Computed Effects of Nanobody Mutations at the Surface of a 4Fe-4S Ferredoxin

The target was a bacterial 4Fe-4S ferredoxin, and the binder was a nanobody.

Target sequence, numbered sequentially from its first residue: MDTKVTKRLVLSFPPYVVDKPVIYKLAKEFNLEFNIIKAKVSPKKEGVLIMELSGDPKDFEKGIEYLTASGVNVKPFSKQISLHKDKCVDCGLCIPYCPTGALFEDKETKEVIFQCDKCVACEACVKVCPYGAMEVEW

Starting nanobody, numbered in the same way: QVQLQESGGGLVQAGGSLRLSCAASAAIFNLGRMGWYRQAPGKERAAAAAAFDDGDTIAADSVKGRFTISRDNAKNTVYLQMNSLKPEDTAVYYCAAYEPLAPLPAYWGQGTQVTVSS

Folding the sequences together gives this model.
Amino acid sequence: MDTKVTKRLVLSFPPYVVDKPVIYKLAKEFNLEFNIIKAKVSPKKEGVLIMELSGDPKDFEKGIEYLTASGVNVKPFSKQISLHKDKCVDCGLCIPYCPTGALFEDKETKEVIFQCDKCVACEACVKVCPYGAMEVEW
Amino acid sequence: QVQLQESGGGLVQAGGSLRLSCAASAAIFNLGRMGWYRQAPGKERAAAAAAFDDGDTIAADSVKGRFTISRDNAKNTVYLQMNSLKPEDTAVYYCAAYEPLAPLPAYWGQGTQVTVSS
Repeated sequence: MDTKVTKRLVLSFPPYVVDKPVIYKLAKEFNLEFNIIKAKVSPKKEGVLIMELSGDPKDFEKGIEYLTASGVNVKPFSKQISLHKDKCVDCGLCIPYCPTGALFEDKETKEVIFQCDKCVACEACVKVCPYGAMEVEW
Repeated sequence: QVQLQESGGGLVQAGGSLRLSCAASAAIFNLGRMGWYRQAPGKERAAAAAAFDDGDTIAADSVKGRFTISRDNAKNTVYLQMNSLKPEDTAVYYCAAYEPLAPLPAYWGQGTQVTVSS
């Protein structure tokens, strides 16, 4: 009876699409509701939008195809943590806060190592790093 | 066990036509949403057209009016009719299928080469 679906998506807009009015048609032509969670948009640069999209399953699939056919790259929302080695000073402050052991010290090089496949994206390391070397990626 | 198999690619002169076929297993075809992607030399794979089990279709702006996607439900087959072909349509064409509600295809064919000479 109730078939409404709700999913979070990451939309990437290439420069040639970023200033085109594509989002409004999700509501007008596909009868979809959307809520913008986060946006990073600049003129002449790739835009990124995290959007919560809701509606009938068939309309949802057609809305996604419409976005893709318009040149928008669409993927599921997936939060990831990354270690930026260019900012990292290998101080090890983050290691005791990692609940899964995804962060550890290489015993030979004394470098901080991040195994993203063990990470559960809790963001504790992001909060504790004074150099901003641990970042959230979407 | 091949789940998606493309055929019909080849060499064709600009302005010509070509019809691609994609035979799917019943399980894959019955997921309902299938499409064609293409990858030109040196470029990322891009969506060309998609078809839904209710008869609706969507085509990329670059091929609207020239490419028509269709379904034959009796044969579990999706076609891509390509008319008014241009050299820039030269690419490997992939048949693709989606899990329900997925934004990206989960199933891919091996691809078929289409070459459009000037």

All structures and binding effects described here were inferred by computation; none was observed in an experiment.

1. The first variant carried R33W in CDR1. In the incumbent (the best design so far, here the starting nanobody), R33 formed a salt bridge with target residue E65. Predicted binding was much weaker, so the incumbent was kept. The model did not place W33 reliably, so its new contacts are unknown. A likely reason is that tryptophan, being neutral, could not replace the arginine's charge pairing with E65.

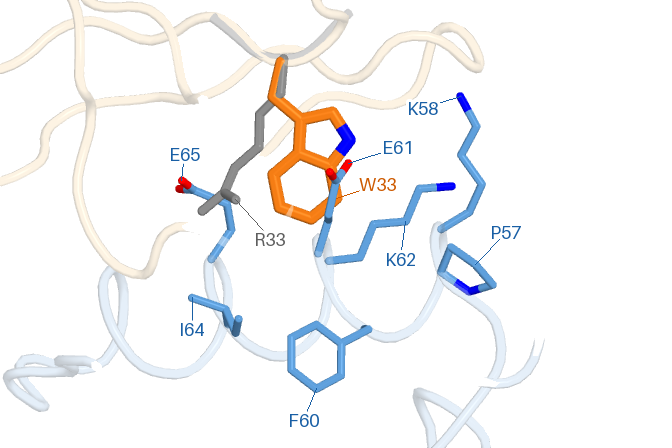
Close-up of R33W, with the old side chain in gray, the new one in orange and target residues including E61, I64 and E65 in blue. Only one of the repeated predictions is pictured each time, with dashes for its possible hydrogen bonds; the text counts only contacts that most of the models share.

2. R33F was made at the same CDR1 position, again replacing the arginine that paired with E65 of the target. The variant was predicted to bind far more weakly than the incumbent, which stayed in place. No dependable position was modelled for F33. Phenylalanine is both uncharged and nonpolar, so it probably left the acidic E65 without a partner.

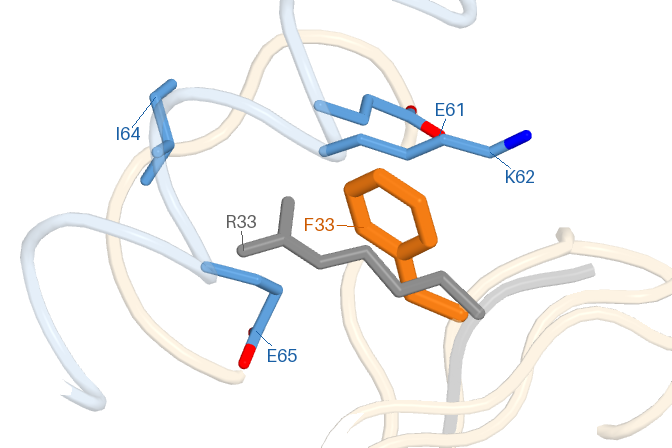
Close-up of R33F, with target residues E61, K62, I64 and E65.

3. R33G removed the side chain at this position altogether, and with it the group that made the salt bridge to E65. The modelled interface deteriorated severely, and the incumbent was unchanged. The pose around G33 was too uncertain to interpret. Loss of the positive charge is again the simplest inference, although glycine may also have made the loop more flexible.

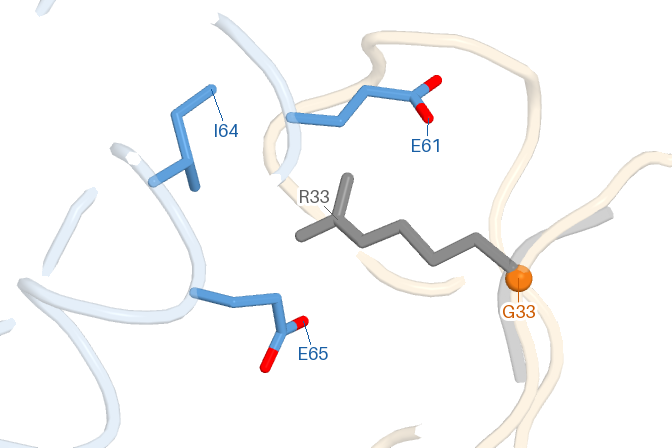
Close-up of R33G, with target residues E61, I64 and E65.

4. Two mutations were combined: F52D in CDR2 and Y98R in CDR3. F52 had packed against E61, K62 and E65 on a target helix, while Y98 had hydrogen-bonded to E65. The pair was expected to be a much weaker binder, and neither mutation was carried forward. Neither new residue had a trustworthy placement. D52 would have brought negative charge towards E61 and E65, a plausible source of repulsion, but the separate effects cannot be told apart.

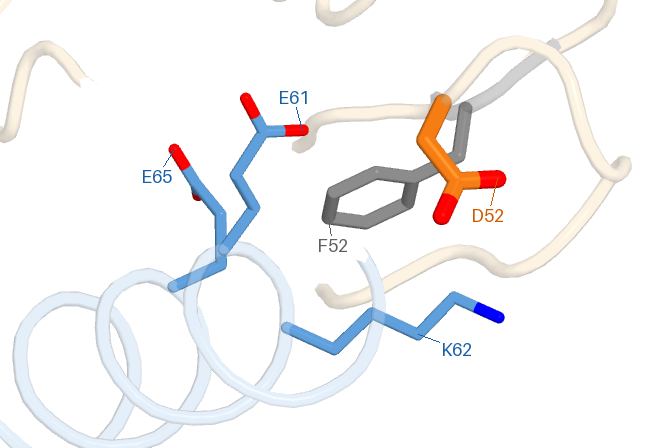
Close-up of F52D, with target residues E61, K62 and E65.

5. The next variant joined F52Y + D56R, both in CDR2. F52 packed on E61, K62 and E65; D56 packed on K62 and formed a salt bridge with it. Predicted binding was greatly reduced, and the incumbent remained. The new contacts could not be resolved. Arginine at position 56 would have set positive charge against K62, which may have contributed, but the share due to F52Y is unknown.

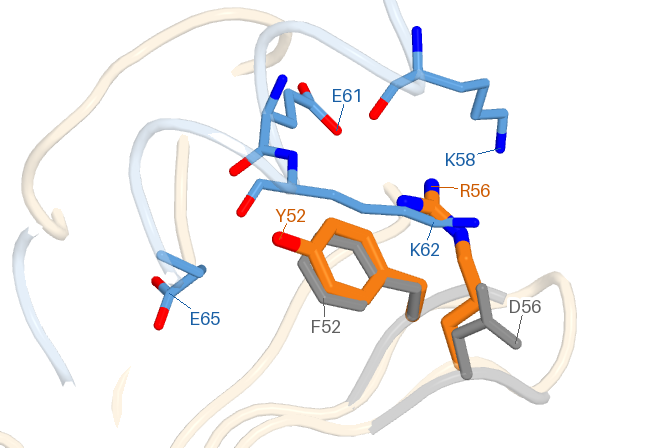
Close-up of F52Y + D56R, with target residues K58, E61, K62 and E65.

6. F52M + I58L exchanged two hydrophobic CDR2 residues for two others. F52 lay against E61, K62 and E65, and I58 against K62, E65 and Y66. The outcome was a far weaker predicted binder, and the incumbent was retained. With no settled pose for M52 or L58, the contacts offered no explanation. One possibility is that hydrophobicity alone was not enough and side-chain shape also mattered.

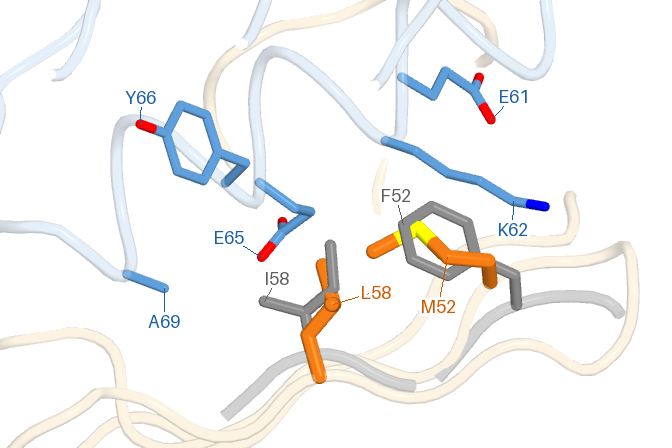
Close-up of F52M + I58L, with target residues E61, K62, E65, Y66 and A69.

7. F52V tested position 52 by itself, replacing the phenylalanine that packed on E61, K62 and E65. This single mutation was predicted to weaken binding greatly, so F52 stayed. The location of V52 was not modelled with confidence. Valine is smaller and lacks an aromatic ring, and it probably covered less of the helix surface.

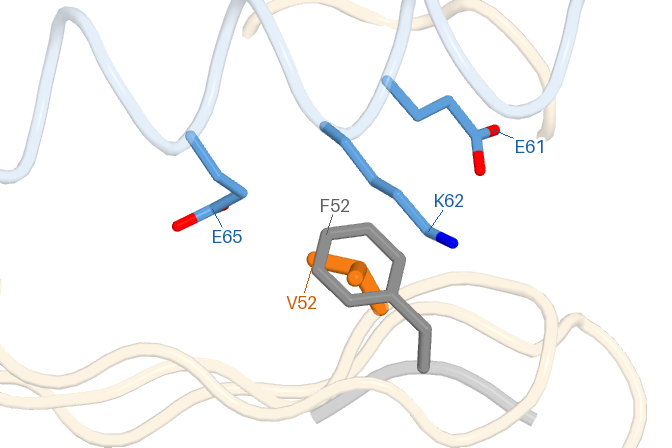
Close-up of F52V, with target residues E61, K62 and E65.

8. R33Y + D53R altered one residue in CDR1 and one in CDR2. R33 had its salt bridge with E65, and D53 had one with K58. Predicted binding was weaker, by a clear margin, and the incumbent was not replaced. Neither substitute could be positioned reliably. Together they removed a positive charge facing E65 and introduced one near K58, which could disfavor both pairings; the variant does not show which mattered more.

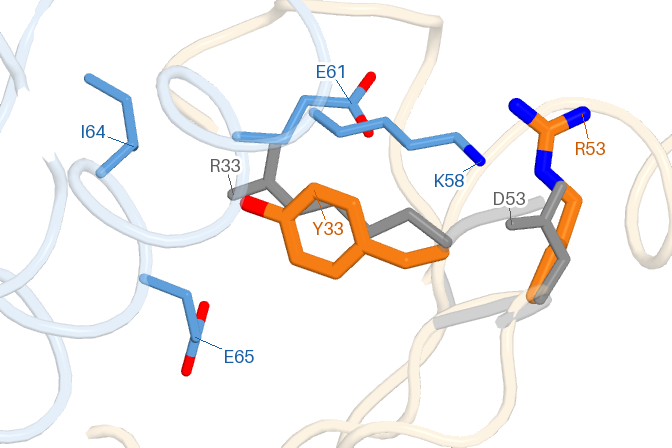
Close-up of R33Y + D53R, with target residues K58, E61, I64 and E65.

9. D53N + D54R changed two neighboring CDR2 acids, which had formed salt bridges with K58 and K62 respectively. The modelled interface was clearly worse than the incumbent's, and both aspartates were kept. The model was unsure where N53 and R54 lay. Asparagine is neutral and arginine is positive, so the likely problem was lost attraction to the two lysines, with added repulsion at K62.

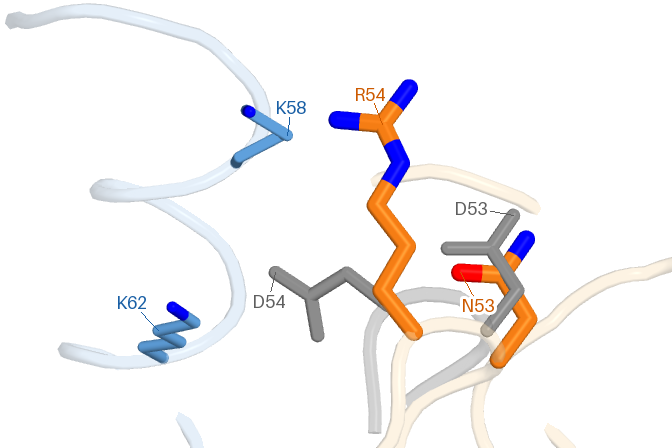
Close-up of D53N + D54R, with target residues K58 and K62.

10. I58T in CDR2 was paired with L101K in CDR3. I58 packed on K62, E65 and Y66. L101 packed on V5, K7, P57, F60 and E61, and its backbone also hydrogen-bonded to E61. The variant was predicted to bind much more weakly, leaving the incumbent as before. No firm contacts emerged for T58 or K101. Both mutations added polarity, and K101 would have put a charge beside nonpolar V5, P57 and F60, but their effects were not separated.

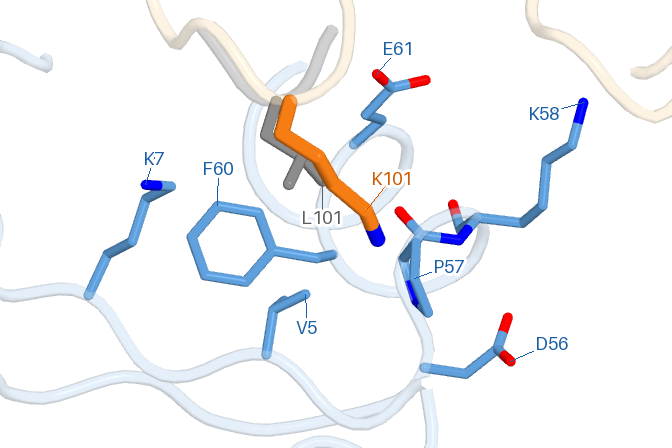
Close-up of L101K, with target residues including V5, K7, P57, F60 and E61.

11. D54P + L104W affected CDR2 and CDR3. D54 held a salt bridge with K62, whereas L104 made only marginal contact with V74, K75 and P76. Predicted binding fell sharply, and neither mutation was adopted. The new side chains had no reliable modelled position. Proline cannot supply the negative charge that faced K62, which may explain part of the loss; the effect of the bulkier W104 remains unclear.

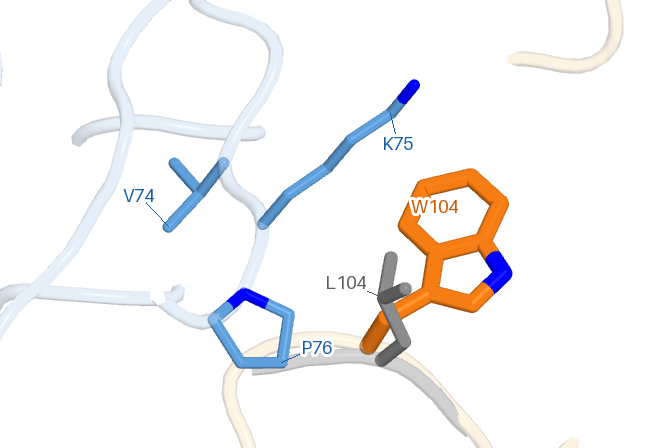
Close-up of L104W, with target residues V74, K75 and P76.

12. D53G + I58P removed the CDR2 acid that paired with K58 and replaced the isoleucine that packed on K62, E65 and Y66. This too was expected to be a far weaker binder, and the incumbent held. The placement of G53 and P58 was uncertain. The loss of a charge and the change in a hydrophobic side chain are both plausible causes, and the pair cannot distinguish them.

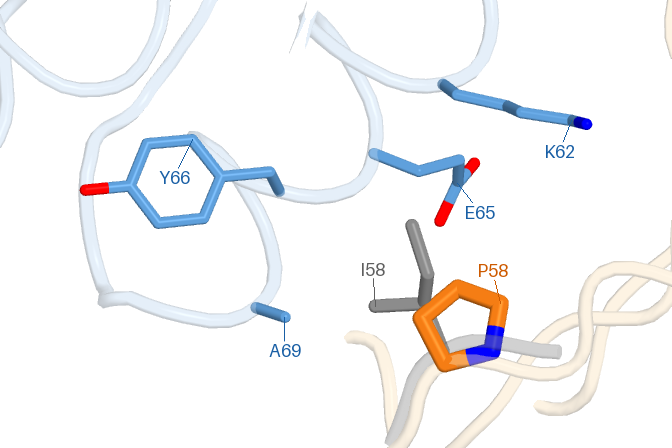
Close-up of I58P, with target residues K62, E65, Y66 and A69.

13. P103I was a single CDR3 mutation. P103 had packed on L9, I64, V74, K75 and P76 of the target. Predicted binding was much stronger, and this variant became the new incumbent. I103 kept all of those contacts and added F60, while L101 no longer packed on K7 or F60. Isoleucine's larger, flexible hydrophobic side chain probably filled this largely nonpolar patch better than proline had.

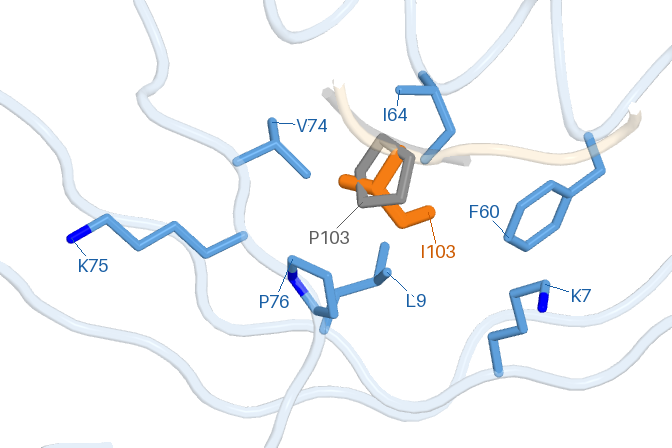
Close-up of P103I, with target residues K7, L9, F60, I64, V74, K75 and P76.

14. Built on the I103 design, R33W + L104E changed CDR1 and CDR3. In this incumbent, R33 packed on E61 and E65 and kept its salt bridge with E65, while L104 packed on P76. The variant was predicted to bind far more weakly and was not carried forward. Its new contacts could not be assigned. Lost charge at position 33 and added charge beside P76 are both reasonable suspects.

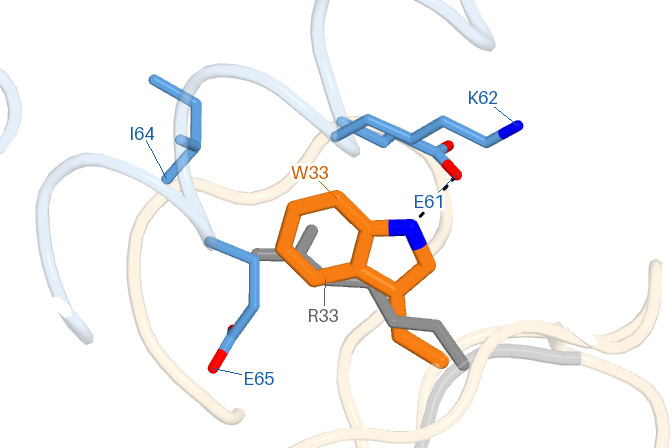
Close-up of R33W, with target residues E61, K62, I64 and E65.

15. D56G + I103N altered CDR2 and CDR3. D56 packed on K62 and formed a salt bridge with it; I103 packed on L9, F60, I64, V74, K75 and P76. The modelled interface deteriorated markedly, so the incumbent stood. G56 had no lasting target contact, and N103 kept only V74. L101 regained F60, but R33 no longer packed on E65, nor L104 on P76. Polar asparagine was probably poorly suited to the hydrophobic patch, although D56G may also have contributed.

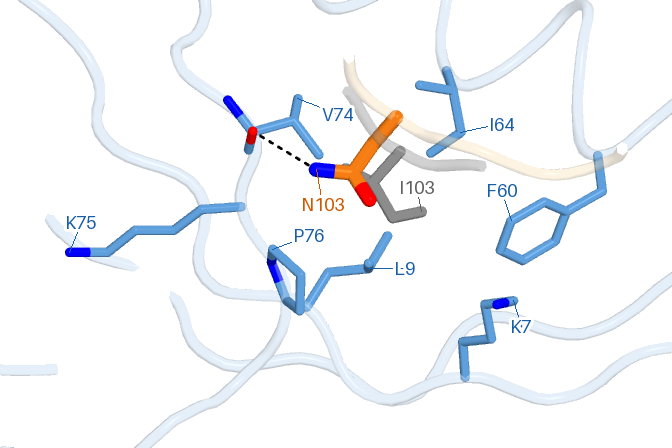
Close-up of I103N, with target residues K7, L9, F60, I64, V74, K75 and P76.

16. R33W was then tested alone on the I103 design, where R33 packed on E61 and E65 and formed the salt bridge with E65. Predicted binding was again much weaker, and R33 was retained. This time the contacts were resolved: W33 packed on E61 and hydrogen-bonded to E65. Since E65 was still engaged, the loss is consistent with a neutral hydrogen bond being a poor substitute for the charged pairing.

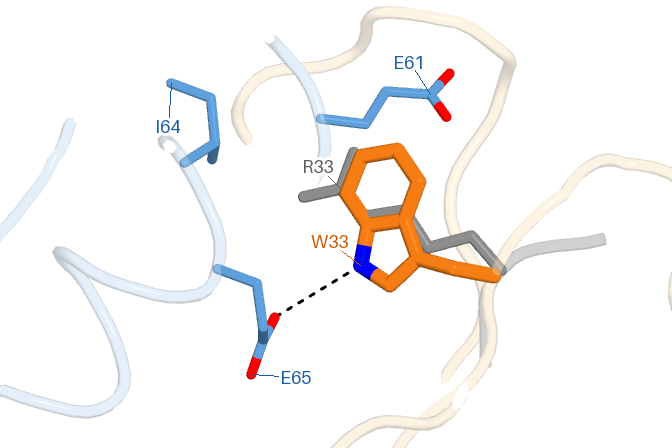
Close-up of R33W, with target residues E61, I64 and E65.

17. F29D + D56S combined a CDR1 mutation with one in CDR2. F29 had no steady target contact, whereas D56 packed on K62 and formed a salt bridge with it. Predicted binding was clearly improved, and the variant became the incumbent. D29 still made no steady contact, and S56 hydrogen-bonded to K62. I103 gained packing on K7, while R33 lost packing on E61 and Y98 lost its hydrogen bond to E65. These mixed changes do not explain the gain, nor can it be assigned to either mutation.

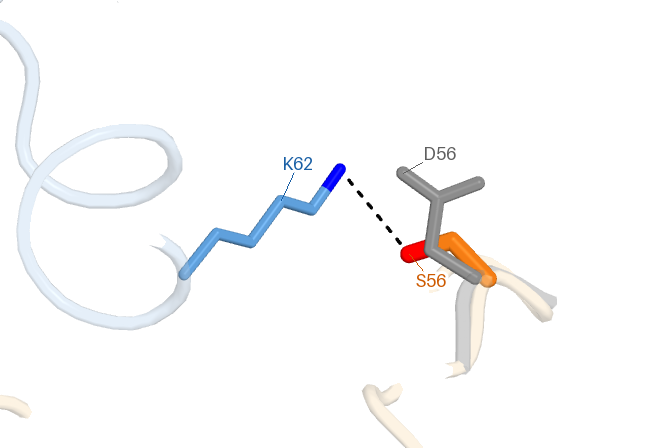
Close-up of D56S, with target residue K62.

The last variant was the best overall, carrying P103I, F29D and D56S. It was predicted to bind much more tightly than the starting nanobody, with moderate confidence in its modelled interface.

Final nanobody sequence: QVQLQESGGGLVQAGGSLRLSCAASAAIDNLGRMGWYRQAPGKERAAAAAAFDDGSTIAADSVKGRFTISRDNAKNTVYLQMNSLKPEDTAVYYCAAYEPLAILPAYWGQGTQVTVSS

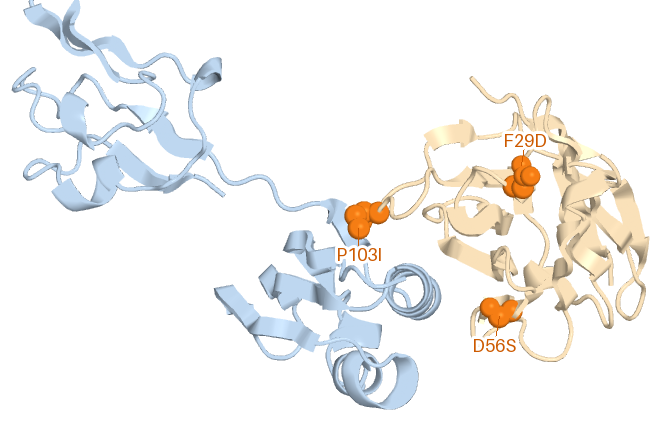
The whole final complex, with the target in pale blue, the binder in pale orange and the side chains that differ from the start as orange spheres.

For this ferredoxin, the predictions favor a binder that matches the charges on one helix and covers the nonpolar surface beside it. Position 33 should carry a positive side chain facing E65: tryptophan, phenylalanine and glycine each failed there in the predictions when tested alone. Position 52 appears to need phenylalanine against E61, K62 and E65. Valine alone was predicted to be much worse, while the aspartate, tyrosine and methionine results came from paired mutations.

Position 103 favors a bulky hydrophobic residue against L9, F60, I64, V74 and P76. Isoleucine was clearly preferred to proline, and asparagine fared badly, though alongside D56G. Leucine at 101 and isoleucine at 58 supply further hydrophobic packing, but their replacements were tested only in pairs.

Near K62, an acid at position 54 is the sensible choice, and its salt bridge persisted in the final model. Position 56 seems more tolerant, since serine was accepted there in a favorable pair. An acid at 53 is supported only by paired results. Overall, the predictions advise against losing the positive charge at 33, shrinking the aromatic residue at 52, or placing polar groups in the hydrophobic patch around 103; adding positive charge near K58 or K62 is also best avoided, though that evidence is less direct.